# Replacements in a nanobody against a MarR-type protein

The target, an HTH marR-type domain-containing protein from Cellvibrionales: MNKPVAEESGSAQSLMGIPTAVDLLPYLMNRLTSKINRMWLLELRPHGLTIPRWQVLSILKVMDGCRIGELAEMAGSEQAVLSRVVDQMQRDGLIERRPAAEDSRATEVWITPSGDSLYQQLLPQAARHVDRLVRAFDDGEASQMAQSLEKMLDDIAGQ

The starting nanobody: QVQLVESGGGLVQAGGSLRLSCAASERISSFPAMGWFRQAPGKEREFVAAITKNGRYTDYADSVKGRFTISRDNNKNTISLQMNSLKPEDTAVYYCAASYSPFGIDDPNLYLHWGQGTQVTVSS

Modelled complex:
Amino acid sequence: MNKPVAEESGSAQSLMGIPTAVDLLPYLMNRLTSKINRMWLLELRPHGLTIPRWQVLSILKVMDGCRIGELAEMAGSEQAVLSRVVDQMQRDGLIERRPAAEDSRATEVWITPSGDSLYQQLLPQAARHVDRLVRAFDDGEASQMAQSLEKMLDDIAGQ
Amino acid sequence: QVQLVESGGGLVQAGGSLRLSCAASERISSFPAMGWFRQAPGKEREFVAAITKNGRYTDYADSVKGRFTISRDNNKNTISLQMNSLKPEDTAVYYCAASYSPFGIDDPNLYLHWGQGTQVTVSS
Repeated sequence: MNKPVAEESGSAQSLMGIPTAVDLLPYLMNRLTSKINRMWLLELRPHGLTIPRWQVLSILKVMDGCRIGELAEMAGSEQAVLSRVVDQMQRDGLIERRPAAEDSRATEVWITPSGDSLYQQLLPQAARHVDRLVRAFDDGEASQMAQSLEKMLDDIAGQ
Repeated sequence: QVQLVESGGGLVQAGGSLRLSCAASERISSFPAMGWFRQAPGKEREFVAAITKNGRYTDYADSVKGRFTISRDNNKNTISLQMNSLKPEDTAVYYCAASYSPFGIDDPNLYLHWGQGTQVTVSS
């Protein structure tokens, strides 16, 4: 019979050897991300978009003209991988590359009117996608979860 | 620990101007977004203005659009808020804040680092 784990200090494990909810965080986060991405990709594919392409559009809407390395960092992607995504999006007319004025080896990435129009077209679907993710939570719970995730990202970045 | 320190608050007559400044203990280029929030007595903290790292995206609360201007100076390692045409309802403690997210820059819950605040009082 499986029994819930008792509350423990920061170093303790369950006396019964059953993982606590905290011990399951990496598993839960990975499983959740997989389900979220599958759901979102179904909305994106009819528009010729993938998760990485949507991420690029989203970042450029708030940081147009950013360096390709900066774009990769914010997307959580290796620069080589992101560079291939940018190549594809440029061929499709969604973004354009420009060499940076101060360093021709540095590449800036800019959203095009077509990329912007596509982004705007999908905003309602993006909003519904977020609603589905947080529907089980009250306002306070959803806000606290966002804060907790940002705390983890901040702490990991400082390591 | 990131430290944010506001300055430039004070007492001003309605219609006047103030410029707030926020200094950071780390490079502000480390934060995808920085912003200003305010809290009047008995009210919740509310969004005023925010700016992303490269300065290409800004957002303003409707109540301050056209009157307030946020700016970012990476050389001085500061963000600033120019407040013009001040009204008594702008009276509040103003807080500088920083976030590791370039998204949702009007949501105080996504800001992890906060200054101590500076009082702005606008007399009628």

The site was mostly helical and had two parts. Around target Val62, Met63 and Met74 lay a hydrophobic patch, bordered by Asp64 and Glu70, which the nanobody met with CDR2 and with Pro102 and Phe103 of CDR3. Other CDR3 residues lay along a more polar helix carrying target Glu150, Lys151 and Asp154. Numbering is sequential along each chain, not by an antibody scheme.

All structures and binding changes here were computed, not measured. Each trial modified the baseline, meaning the best design up to that point.

## Trial 1: leucine 112 to arginine

Leucine 112 to arginine: predicted binding deteriorated against the starting design. In CDR3, Leu112 had rested against target Glu150, Lys151 and Asp154. Two nearby carboxylates might seem to invite arginine, but the variant could not be placed reliably on the target, and leucine stayed.

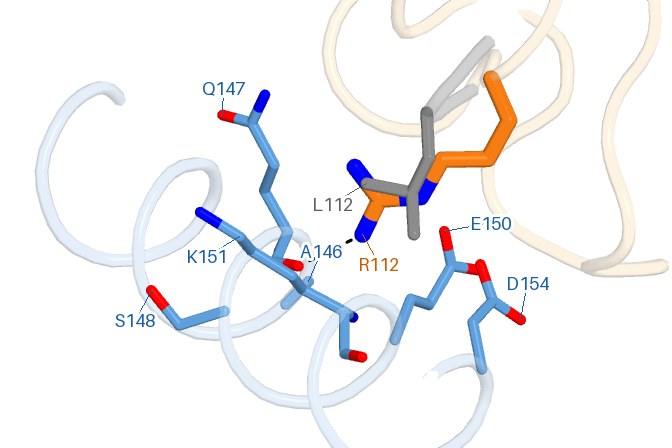
Leucine 112 to arginine near target Glu150, Lys151 and Asp154, with the old side chain gray, the new one orange and target residues blue. Throughout, dashed lines are the polar contacts of just the one model drawn; the text goes by what most predictions agree on, which may be fewer bonds.

## Trial 2: proline 32 to tyrosine

Think of proline 32 to tyrosine as a predicted upgrade to binding. Pro32, in CDR1, had made no consistent contact. Tyrosine reached target Met63 and Met74 and hydrogen-bonded to Glu73. A ring with a polar tip plausibly suited this boundary between methionines and acids. Tyr32 joined the baseline.

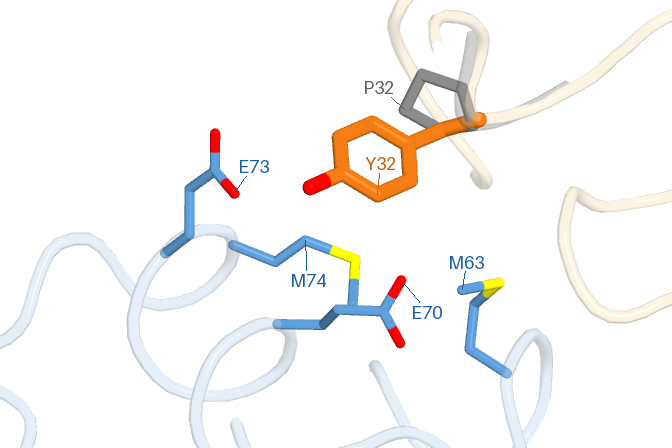
Proline 32 to tyrosine beside target Met63, Glu70, Glu73 and Met74.

## Trial 3: asparagine 54 to leucine

Asparagine 54 to leucine sent predicted binding sharply downward. Asn54, in CDR2, had touched target Met63 and hydrogen-bonded to the backbone of Asp64. Leucine is similar in size but has no side-chain donor or acceptor, which may explain why no convincing complex emerged. Asparagine was retained.

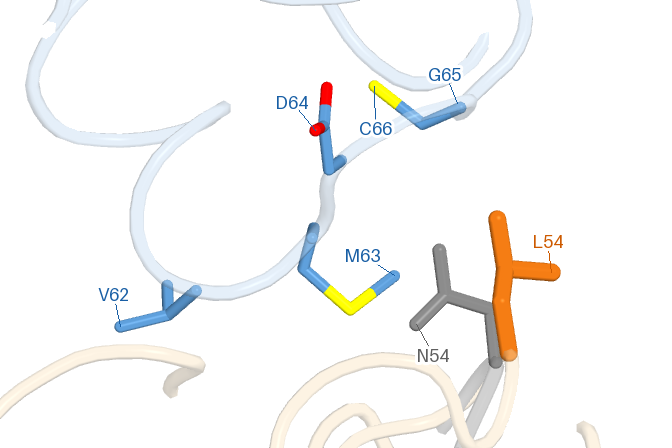
Asparagine 54 to leucine by target Met63, Asp64 and Gly65.

## Trial 4: aspartate 107 to lysine

For the aspartate 107 to lysine variant, predicted affinity fell far below the baseline. Asp107, in CDR3, had only grazed target Ser143, yet the variant had no dependable binding geometry. So faint a contact did not explain the result; perhaps the aspartate helped shape its own loop. It stayed.

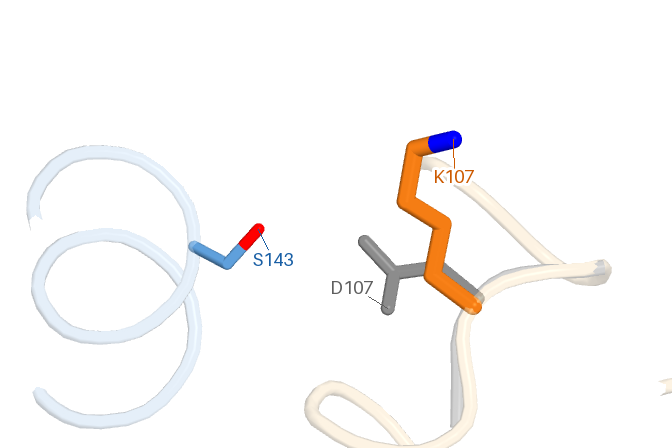
Aspartate 107 to lysine near target Ser143, with the variant laid onto the earlier design's pose.

## Trial 5: asparagine 109 to tyrosine

Asparagine 109 to tyrosine was predicted to leave binding essentially unchanged. Both CDR3 residues lay against target Ser143 and hydrogen-bonded to Gln147 through their own backbone, a bond that needs no particular side chain. The ring found no new partner, and nanobody Tyr32 lost touch with target Met63. The baseline stood.

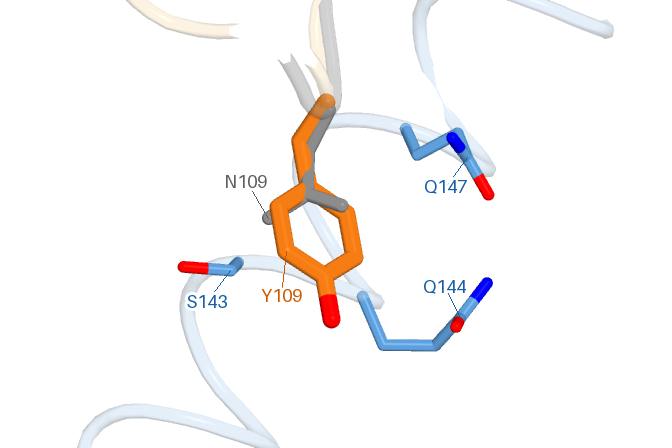
Asparagine 109 to tyrosine beside target Ser143, Gln144 and Gln147.

## Trial 6: tyrosine 32 to arginine

With tyrosine 32 changed to arginine, modelled binding was far weaker than the baseline's. Tyrosine had covered target Met63 and Met74 while bonding to Glu73; with arginine, the nanobody's placement became uncertain. Nearby acids apparently could not make up for trading a ring for a flexible, charged side chain over the methionines. Tyr32 remained.

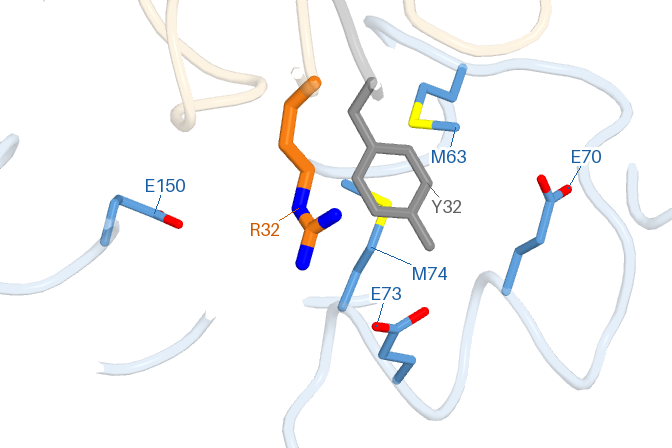
Tyrosine 32 to arginine among target Met63, Glu70, Glu73 and Met74.

## Trial 7: phenylalanine 103 to tyrosine

Phenylalanine 103 to tyrosine: predicted binding deteriorated severely. Phe103 had nestled against target Ser58, Ile59 and Val62, and adding just a hydroxyl left no trustworthy model of the complex. This largely nonpolar spot may have lacked either room or a partner for that group. Phenylalanine was kept.

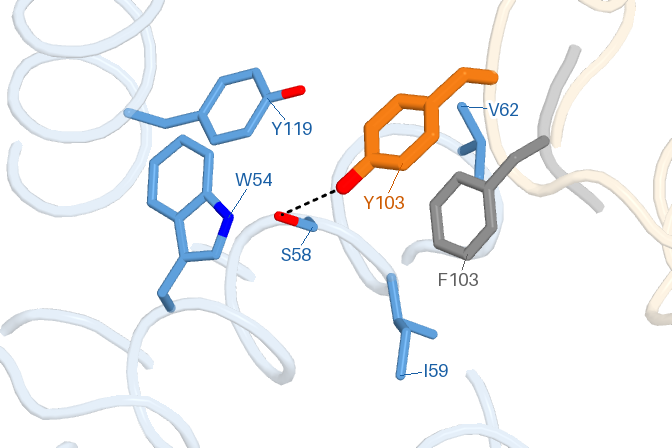
Phenylalanine 103 to tyrosine among target Trp54, Ser58, Ile59, Val62 and Tyr119.

## Trial 8: tyrosine 100 to arginine and asparagine 109 to alanine

Tyrosine 100 to arginine together with asparagine 109 to alanine amounted to a predicted upgrade. Tyr100, in CDR3, had leaned on and hydrogen-bonded to target Asp154; arginine stayed against it and formed a salt bridge. Ala109 gave up target Ser143 but kept its backbone bond to Gln147. Nanobody His113 also began touching and hydrogen-bonding to target Asp154.

Charge pairing was an attractive explanation, but neither replacement was tested alone, so the credit could not be divided. Both entered the baseline.

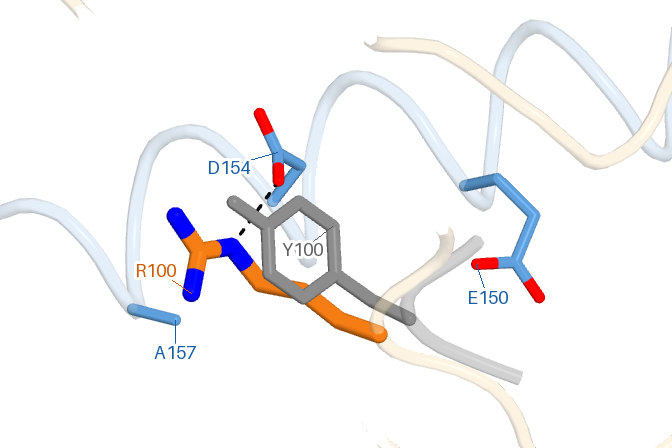
Tyrosine 100 to arginine near target Glu150, Asp154 and Ala157.

## Trial 9: arginine 56 to isoleucine and phenylalanine 103 to alanine

For arginine 56 to isoleucine with phenylalanine 103 to alanine, the predicted direction was steeply downward. Arg56, in CDR2, had lain against target Trp110, and Phe103 against target Ser58, Ile59 and Val62. With both shortened, the nanobody had no well-defined position. Losing either the arginine's reach or the ring's bulk could have been responsible, and neither replacement was kept.

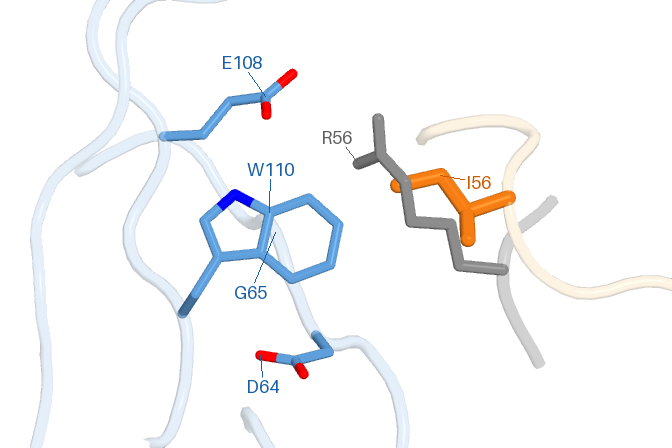
Arginine 56 to isoleucine near target Asp64, Gly65, Glu108 and Trp110.

## Trial 10: serine 101 to asparagine

For the serine 101 to asparagine variant, predicted affinity rose above the baseline. Ser101, in CDR3, had by now only brushed target Glu150. Asparagine settled against it and made a hydrogen bond, probably because the longer amide reached the carboxylate more easily. Neighboring Arg100 also gained contact with target Ala157. Asn101 was carried forward.

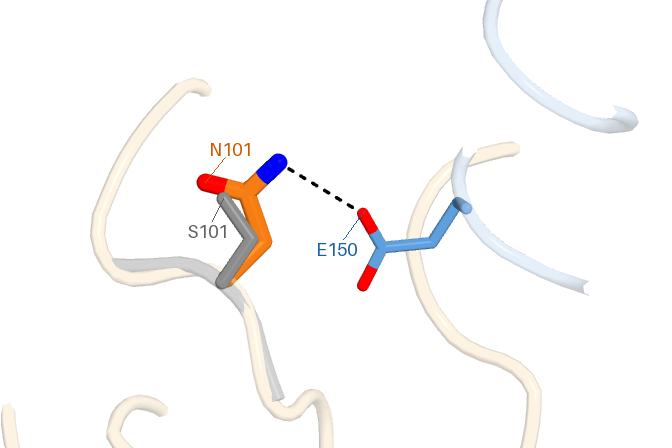
Serine 101 to asparagine beside target Glu150.

## Trial 11: threonine 52 to valine

Threonine 52 to valine was predicted to weaken binding greatly. Thr52, in CDR2, had touched target Val62 and Met63 and hydrogen-bonded to the Val62 backbone. Valine, nearly the same shape but without the hydroxyl, kept only Met63.

Nanobody Pro102 picked up target Met63, but Tyr32 lost its packing against target Glu73, and Ala109 its bond to target Gln147. The hydroxyl therefore seemed to help seat the whole interface. Threonine stayed.

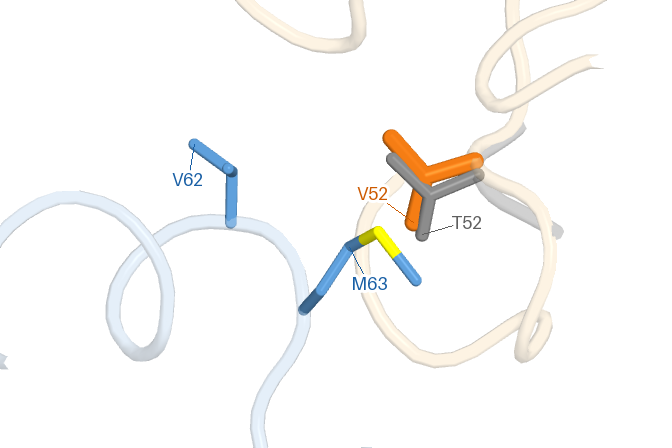
Threonine 52 to valine against target Val62 and Met63.

## Trial 12: tyrosine 57 to arginine and proline 102 to tyrosine

With tyrosine 57 changed to arginine and proline 102 to tyrosine, computed binding was much weaker than the baseline's. Position 57, in CDR2, still touched target Val62, while Tyr102 added target Ile59 to proline's partners, Val62 and Met74. Nanobody Arg56 even gained a salt bridge with target Glu108.

However, nanobody Thr52 and Arg56 lost their bonds to the backbone of target Val62 and Asp64, respectively, and Tyr32 no longer packed against target Glu73. The new contacts apparently did not compensate, and the pair was dropped.

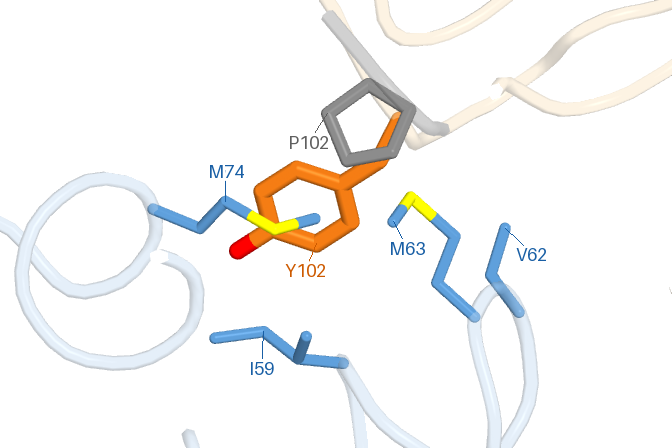
Proline 102 to tyrosine among target Ile59, Val62, Met63 and Met74.

## Trial 13: leucine 112 to arginine

Leucine 112 to arginine, now on the updated baseline: predicted binding deteriorated. This time the complex could be interpreted. Arg112 touched target Lys151 and Asp154, but lost Glu150 and formed no salt bridge. Contacts also lapsed between nanobody Thr52 and target Met63, Arg100 and target Ala157, and Ala109 and target Gln147.

Both trials at this position suggested that leucine fitted the stems of these charged residues better than a long cation beside target Lys151 could. Leucine remained.

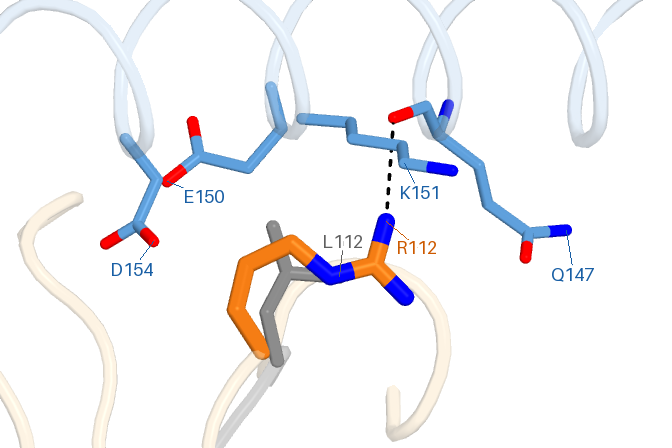
Leucine 112 to arginine beside target Gln147, Glu150, Lys151 and Asp154.

## Trial 14: arginine 56 to glycine

Arginine 56 to glycine was a major predicted downgrade. In this baseline, Arg56 had bonded to the backbone of target Asp64 and lain against Trp110; glycine made no lasting contact. Packing was also lost between nanobody Tyr32 and target Glu73, and between Thr52 and target Met63. Arginine probably braced this edge of the site, although glycine may also have loosened CDR2. Arg56 was kept.

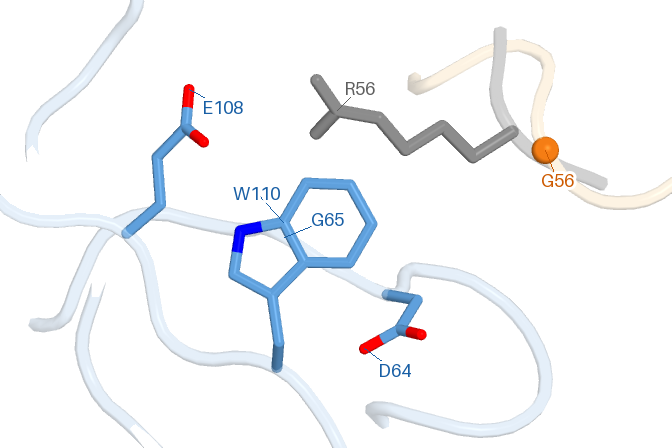
Arginine 56 to glycine near target Asp64, Gly65, Glu108 and Trp110.

## Trial 15: tyrosine 57 to arginine

Tyrosine 57 to arginine alone moved predicted binding downward. Arginine kept the contact with target Val62, and Arg56 again paired with target Glu108. Once more Thr52 and Arg56 lost their bonds to the target backbone, and Pro102 also left target Val62.

This replacement was thus enough to disturb CDR2, perhaps because the flat ring had steadied it. The larger loss in trial 12 suggested that Tyr102 had added a cost of its own. Tyr57 stayed.

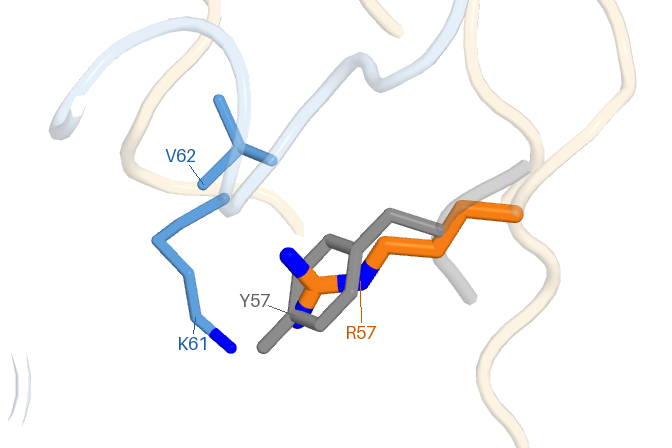
Tyrosine 57 to arginine beside target Lys61 and Val62.

## The final design

The best design came from trial 10 and carried Tyr32, Arg100, Asn101 and Ala109. It was predicted to bind far better than the start, through a confidently modelled interface.

Its sequence: QVQLVESGGGLVQAGGSLRLSCAASERISSFYAMGWFRQAPGKEREFVAAITKNGRYTDYADSVKGRFTISRDNNKNTISLQMNSLKPEDTAVYYCAASRNPFGIDDPALYLHWGQGTQVTVSS

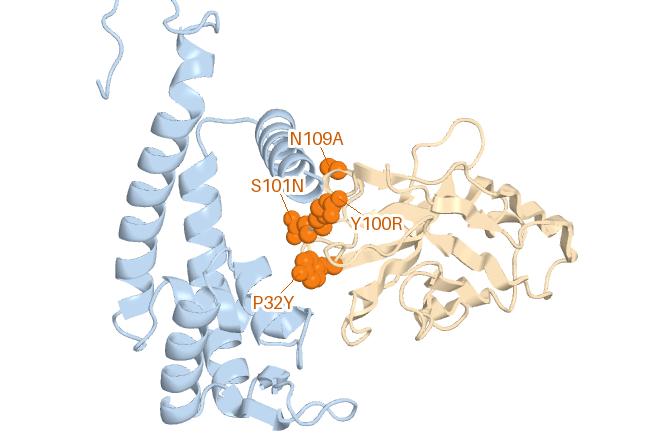
The whole final complex, with the target pale blue, the nanobody pale orange and side chains that differ from the start as orange spheres.

## What this target wants

At the hydrophobic patch, the predictions favored aromatic cover: nanobody Phe103 against target Ile59 and Val62, Tyr57 on Val62, and Tyr32 across the methionines while bonding to Glu73, with compact Pro102 alongside. They also favored polar side chains, Thr52, Asn54 and Arg56, where CDR2 bonded to the backbone of target Val62 and Asp64. Nanobody Lys53 paired with target Glu70 but was never varied.

Along the polar helix, they favored Asn101 at target Glu150, nonpolar Leu112 by target Lys151, and Arg100 at target Asp154, supported by His113. Arg100 was tested only together with Ala109, a position that bonded through its backbone and seemed tolerant.

They argued against stripping polar groups from CDR2, adding a hydroxyl at 103, reversing the charge at 107, or placing arginine at 32, 57 or 112. Nearby acids alone did not make a position suit positive charge, and a new salt bridge did not rescue variants that lost their bonds to the target backbone.